Mutational analysis of a minibinder against a Flavobacteriaceae viral A-type inclusion protein

A largely helical surface rich in methionine poses a problem of chemical matching. Its flexible, nonpolar side chains lie among polar and charged groups, and a binder must cover the former without stranding the latter away from water. Such a site was examined on the viral A-type inclusion protein of a Flavobacteriaceae bacterium, using a 70-residue minibinder. All structures and binding outcomes were computed, and none was measured.

Target sequence: MKKRALLLFLTLSVISCNFQVNTNKESEDSDEVTMSTVLDIHDEVMPKMSDIAKLSGALKPLITEDSLAQKKFDDLVRAHEEMMNWMQDFGTKFNSDEIMNGAALSKEKQDLLIQEKIAIDQVKETMLSAISNAENFLKEKD

Starting binder sequence: QEGFYVSTEDFIFAVFKNDDGIFVFVYHKDRPVFFQFKDDPEEVVEKLKEKFGDDPDIEKILKLLREFLQ

Each variant was compared with the baseline, the best design up to that point. The first baseline was the starting binder, which could not be placed reliably on the target. All mutations were in the binder.

(1) Glutamate 2 to glutamine, isoleucine 12 to threonine and phenylalanine 34 to isoleucine lowered predicted affinity. The mutations removed a charge and shrank two hydrophobic strand residues. Neither design had a dependable binding mode, so the decrease could not be traced to contacts, and the baseline stayed.

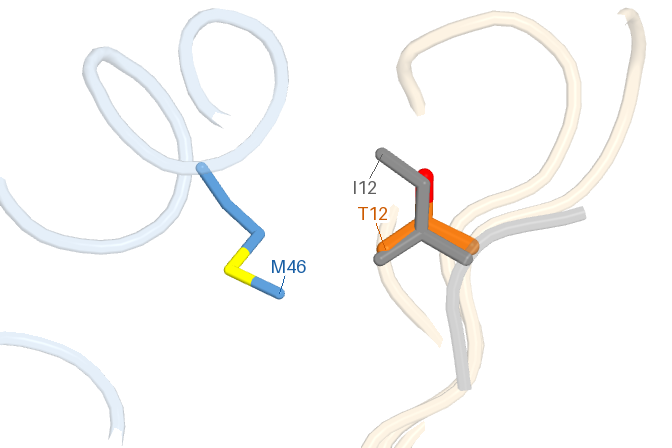
Isoleucine 12 to threonine near target Met46, with the old binder overlaid on the new pose; the old side chain is gray, the new one orange and target residues blue. Throughout, dashed lines are the polar contacts of just the one model drawn; the text goes by what most predictions agree on, which may be fewer bonds.

(2) With tyrosine 5 to leucine, phenylalanine 16 to tyrosine and aspartate 30 to leucine, predicted affinity fell. One strand lost an aromatic ring, the next gained a hydroxyl and a loop lost a charge. The binder's position remained uncertain, and the variant was dropped.

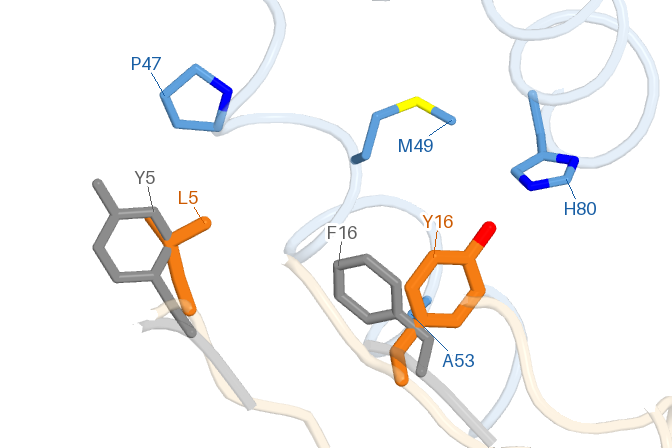
Phenylalanine 16 to tyrosine and tyrosine 5 to leucine with target Pro47, Met49, Ala53 and His80, the old binder overlaid on the new pose.

(3) Glutamate 2 to lysine, isoleucine 12 to glutamine and alanine 14 to serine decreased predicted affinity and were not kept. The second strand became more polar, which might suit methionines poorly, but no trustworthy complex supported that inference.

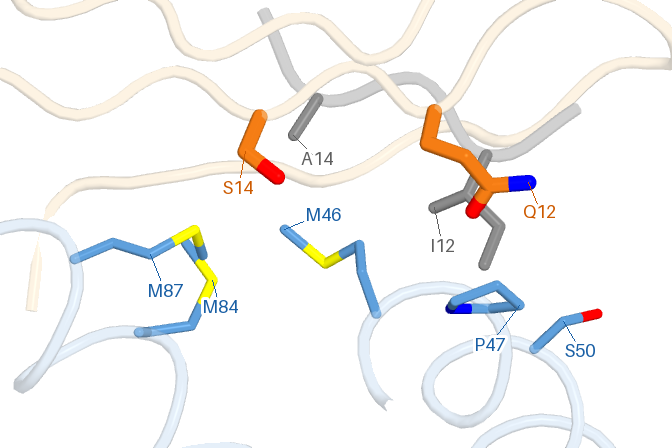
Isoleucine 12 to glutamine and alanine 14 to serine with target Met46, Pro47, Ser50, Met84 and Met87.

(4) Phenylalanine 16 to isoleucine, phenylalanine 23 to leucine and tyrosine 27 to alanine reduced predicted affinity. Three aromatic rings left the central strands, and no defined interface emerged to explain the result. The baseline was unchanged.

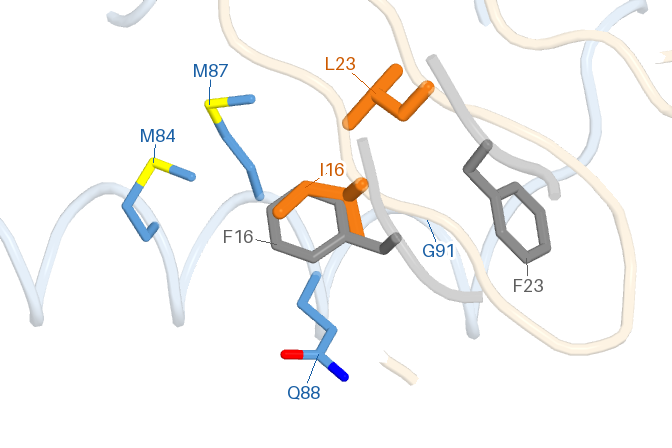
Phenylalanine 16 to isoleucine and phenylalanine 23 to leucine with target Met84, Met87, Gln88 and Gly91.

(5) For glutamine 1 to aspartate, tyrosine 5 to methionine and tyrosine 27 to arginine, predicted affinity fell. Docking was still ambiguous, so the added charges could not be judged apart from the lost rings. The starting binder remained the baseline.

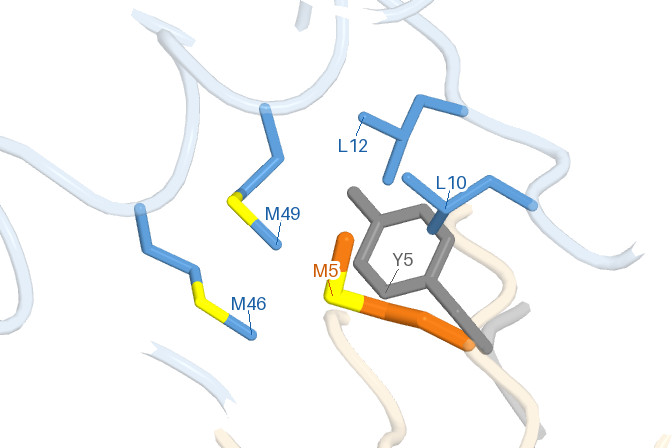
Tyrosine 5 to methionine with target Leu10, Leu12, Met46 and Met49, the old binder overlaid on the new pose.

(6) Proline 32 to leucine raised predicted affinity sharply and became the baseline. A well-defined complex appeared, although binder Leu32 only grazed target Leu39, Asp43 and Met100. Such light contact seemed insufficient to explain the gain. Proline lacks an amide hydrogen and restricts the backbone, so its removal may have regularized the fourth strand and let the sheet settle against the target.

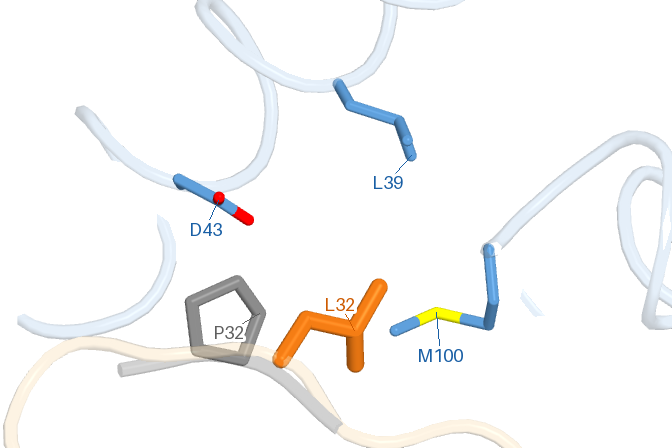
Proline 32 to leucine with target Leu39, Asp43 and Met100.

(7) Serine 7 to alanine, phenylalanine 25 to tryptophan and glutamine 36 to lysine increased predicted affinity, and all were carried forward. Binder Trp25 kept the phenylalanine's contacts with target Met87 and Phe90, reached His42 and hydrogen-bonded to the Met87 backbone, as an indole can and a phenyl ring cannot. Binder Lys36 replaced glancing contacts around target Gly91 to Ser96 with a hydrogen bond to the Gly91 backbone. Binder Ala7 lost the serine's faint contact with target Ser50. The larger ring and new bonds plausibly helped, although no mutation was isolated.

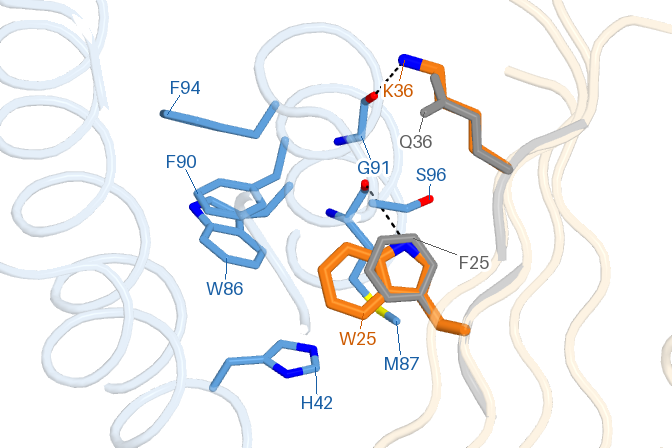
Phenylalanine 25 to tryptophan and glutamine 36 to lysine with target His42, Met87, Phe90, Gly91 and Phe94.

(8) After glycine 3 to serine and tyrosine 5 to phenylalanine, predicted affinity rose, giving a new baseline. Binder Ser3 brushed target Met84 as glycine had, and binder Phe5 lay against the same target Met49, His80 and Met84 as tyrosine. Elsewhere, binder Lys36 gained a hydrogen bond to the target Phe94 backbone. Removing a hydroxyl may have eased burial between the methionines, or replacing glycine may have steadied the strand.

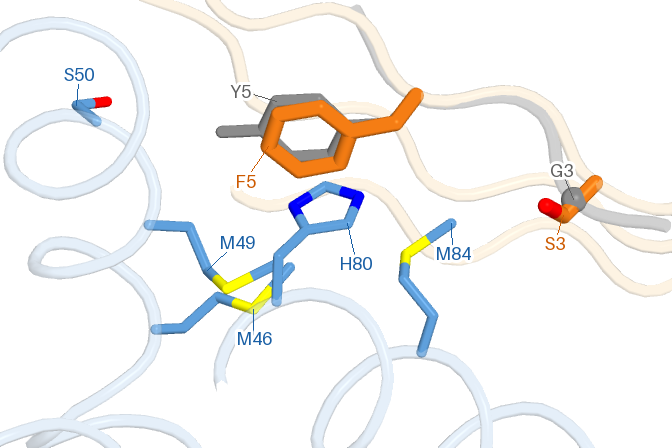
Tyrosine 5 to phenylalanine and glycine 3 to serine with target Met46, Met49, His80 and Met84.

(9) With serine 3 to tyrosine, alanine 7 to asparagine and alanine 14 to glutamate, predicted affinity fell steeply. The complex lost its defined arrangement, and the variant was discarded. Binder Ala14 had nestled against target Met84 and Met87, where a larger, charged side chain would probably be costly to bury. Added bulk at binder positions 3 and 7, previously in marginal contact with target Met84 and Ser50 respectively, could also have contributed.

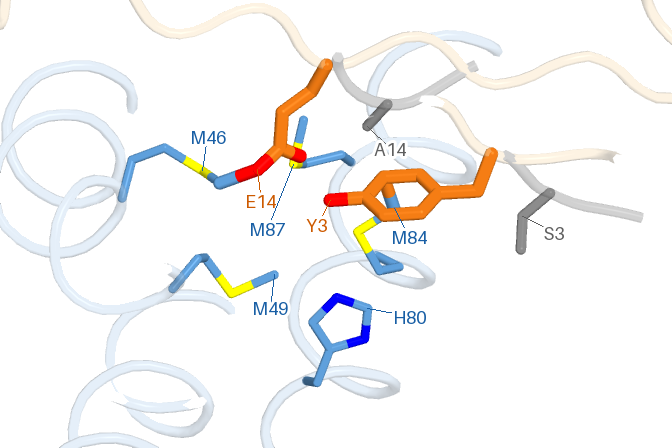
Alanine 14 to glutamate and serine 3 to tyrosine with target Met46, Met49, His80, Met84 and Met87.

(10) Phenylalanine 23 to glutamine, phenylalanine 35 to leucine and lysine 60 to glutamate raised predicted affinity and were adopted. Binder Phe23 had covered target Gly91 and Thr92, whereas Gln23 lay against Gln88 and Gly91 and hydrogen-bonded to the Gln88 backbone. Binder Leu35 fitted against target Ser96, Ile99 and Met100, where phenylalanine had only skimmed Ser96. Binder position 60 made no persistent contact in either form.

The binder also shifted. Its Asn18 hydrogen-bonded to target Gln88, and its Ala7 and Asp30 met target Ser50 and Pro47, respectively. Binder Trp25 lost its hydrogen bond and its contacts with target His42 and Phe90. The gain may therefore have reflected a better overall seating.

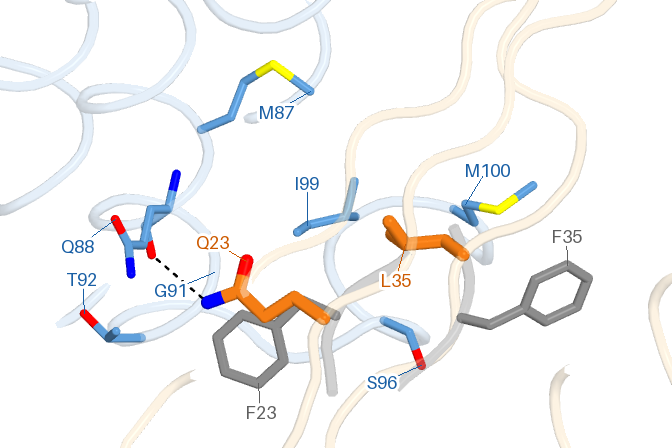
Phenylalanine 23 to glutamine and phenylalanine 35 to leucine with target Gln88, Gly91, Thr92, Ser96, Ile99 and Met100, the old binder overlaid on the new pose.

(11) Glutamine 1 to glutamate and phenylalanine 37 to valine left predicted affinity essentially unchanged, so the baseline stood. Binder Glu1 turned a light contact with target Gln88 into a hydrogen bond. Binder Val37 retained target Gly91 and Asn95 but no longer reached Ile99, and a backbone hydrogen bond replaced the packing against Ser96. Polar gains may have offset the smaller hydrophobic surface.

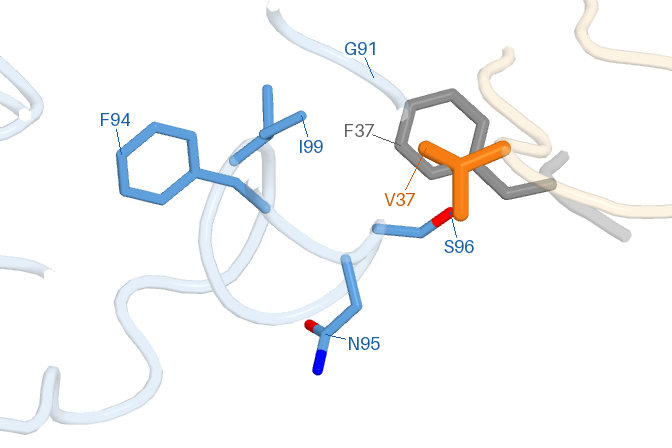
Phenylalanine 37 to valine with target Gly91, Phe94, Asn95, Ser96 and Ile99.

(12) Glutamate 2 to lysine, phenylalanine 34 to tyrosine and aspartate 57 to serine had no appreciable effect on predicted affinity and were not retained. Binder positions 2 and 57 stayed clear of the target, and either ring at 34 merely brushed target Met100, which probably explained the tolerance. Binder Gln23 moved its hydrogen bond from the backbone of target Gln88 to that of Met87, while binder Ala14 lost contact with Met87.

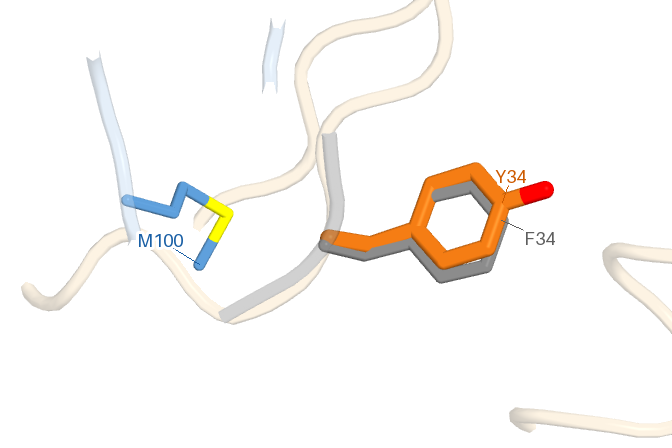
Phenylalanine 34 to tyrosine with target Met100.

(13) On mutation of phenylalanine 4 to tryptophan, isoleucine 12 to methionine and tyrosine 27 to tryptophan, predicted affinity decreased, and the baseline was kept. Binder Trp4 remained marginal to target Met84, and binder Met12 added target Pro47 to its Met46 contact. Binder Trp27 still lay against target His42 and Met46 and reached Met87, but hydrogen-bonded to Asp43 instead of His42. Contacts of binder Ala7, Gln23 and Phe37 with target Ser50, Gly91 and Ser96, respectively, were lost, although binder Phe5 and Trp25 gained others. The added bulk may have disturbed the fit, but the contacts gave no clear explanation.

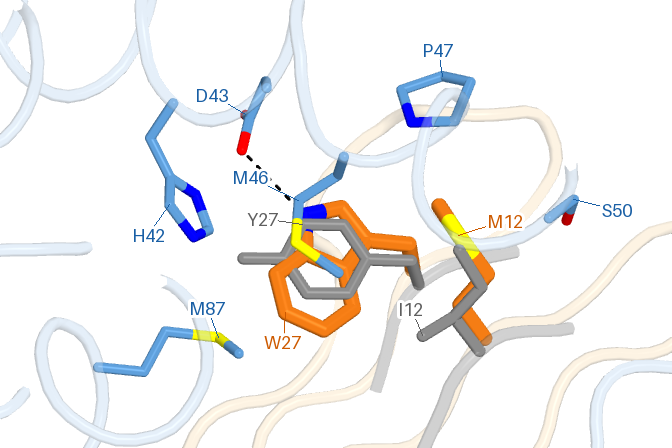
Tyrosine 27 to tryptophan and isoleucine 12 to methionine with target His42, Asp43, Met46, Pro47 and Met87.

(14) Glutamine 23 to histidine and tryptophan 25 to glutamine caused a large decrease in predicted affinity and were rejected. The binder could no longer be placed reliably. Its Trp25 had covered target Met87, a role for which a smaller, polar amide seemed ill suited. The more rigid histidine might also have failed to reproduce the bond from binder Gln23 to the target Gln88 backbone. The two effects were not separated.

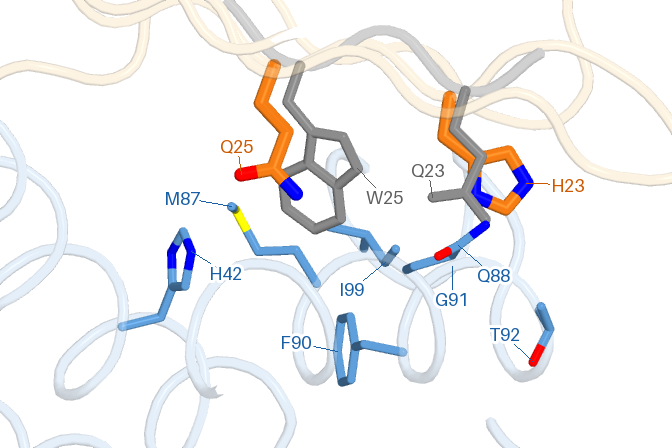
Glutamine 23 to histidine and tryptophan 25 to glutamine with target His42, Met87, Gln88, Phe90 and Gly91.

(15) With valine 33 to threonine, predicted affinity held level, and the baseline was not replaced. Both similarly shaped side chains only grazed target Met100. The binder nevertheless shifted, bringing its Trp25 against target His42 and Phe90 and its Tyr27 against target Asp43. It gave up contacts with target Ser50 and Pro47 and the bond from its Asn18 to target Gln88. The two seatings appeared comparably favorable.

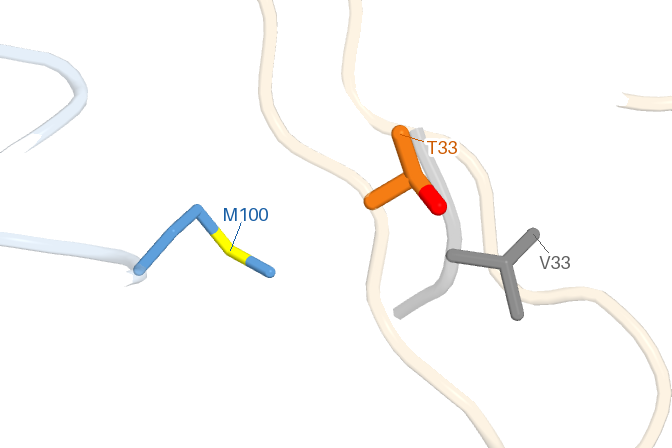
Valine 33 to threonine with target Met100.

(16) Glutamate 2 to lysine, glutamate 9 to glutamine and leucine 35 to arginine made little difference to predicted affinity and were set aside. Binder Lys2 brushed target Gln88, and binder position 9 remained out of contact. Binder Arg35 kept target Met100, exchanged Ser96 and Ile99 for Leu39, and formed a salt bridge with Asp43. Its long aliphatic stem and charged tip may have compensated for the leucine, amid gains and losses elsewhere that included the bond from binder Asn18 to target Gln88.

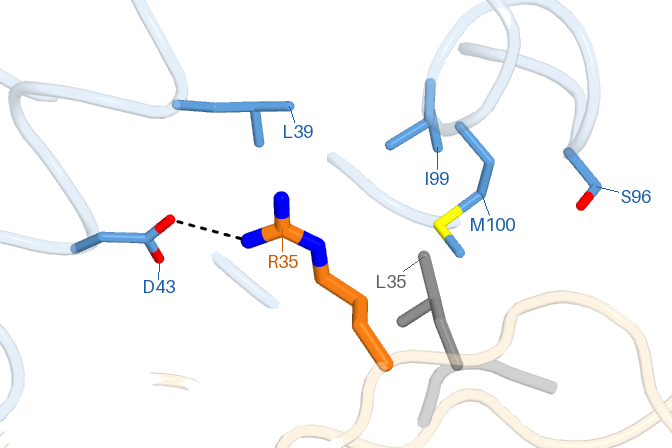
Leucine 35 to arginine with target Leu39, Asp43, Ser96, Ile99 and Met100.

(17) For glutamate 2 to asparagine, tyrosine 27 to leucine and glutamate 60 to tyrosine, predicted affinity was about the same, and the baseline stayed. Binder positions 2 and 60 did not engage the target. Binder Leu27 lost the tyrosine's packing and hydrogen bond with target His42, kept Met46 and gained Asp43 and Pro47. As the binder shifted, its Trp25 took up target His42 and Phe90, perhaps offsetting this and other losses, including the bond from its Asn18 to target Gln88.

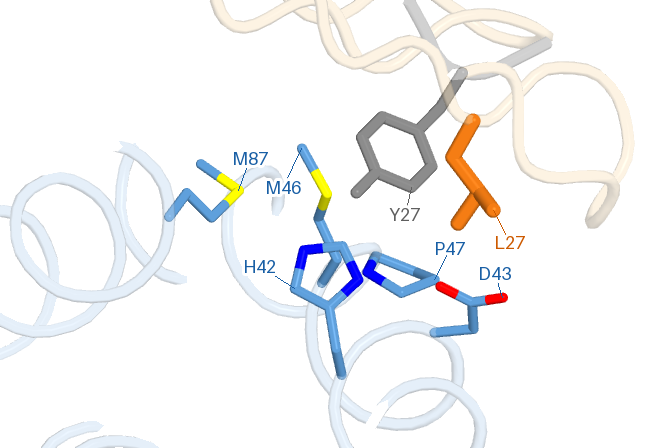
Tyrosine 27 to leucine with target His42, Asp43, Met46, Pro47 and Met87.

The best design was variant 10, which accumulated the mutations of variants 6, 7, 8 and 10. Its modelled interface was well defined and its predicted affinity far above that of the starting binder.

Final binder sequence: QESFFVATEDFIFAVFKNDDGIQVWVYHKDRLVFLKFKDDPEEVVEKLKEKFGDDPDIEEILKLLREFLQ

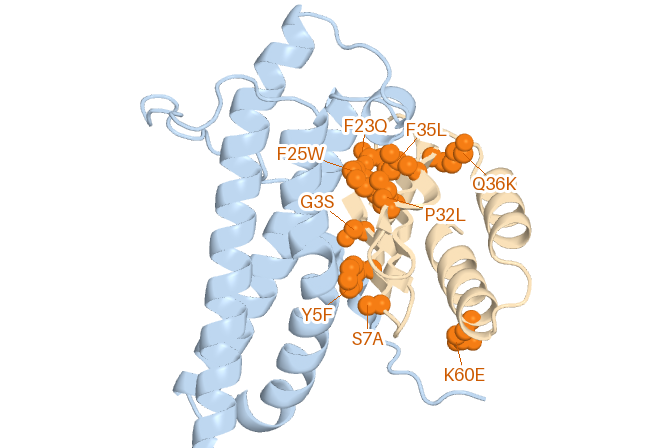
The final complex, with the target pale blue, the binder pale orange and side chains that differ from the start as orange spheres.

Overall, the predictions favored a sheet that laid nonpolar side chains over the target's methionines. Binder Phe5 covered target Met49, His80 and Met84; binder Ala14, Phe16 and Trp25 converged on target Met87; and binder Ile12 and Tyr27 met target Met46. In the fourth strand, binder Leu32, Leu35 and Phe37 together covered the region around target Ile99 and Met100. Leucine in place of proline at 32 was the only benefit isolated to one mutation.

Polar groups were accommodated where they found partners, as binder Asn18 and Gln23 did at target Gln88 and binder Tyr27 did at target His42. Leucine at 27, arginine at 35 and valine at 37 appeared tolerable, without a net predicted gain. The predictions argued against proline at binder position 32 and, less certainly because the mutations were combined, against charge at 14, a polar replacement for the ring at 25, and simultaneous enlargement of positions 4, 12 and 27.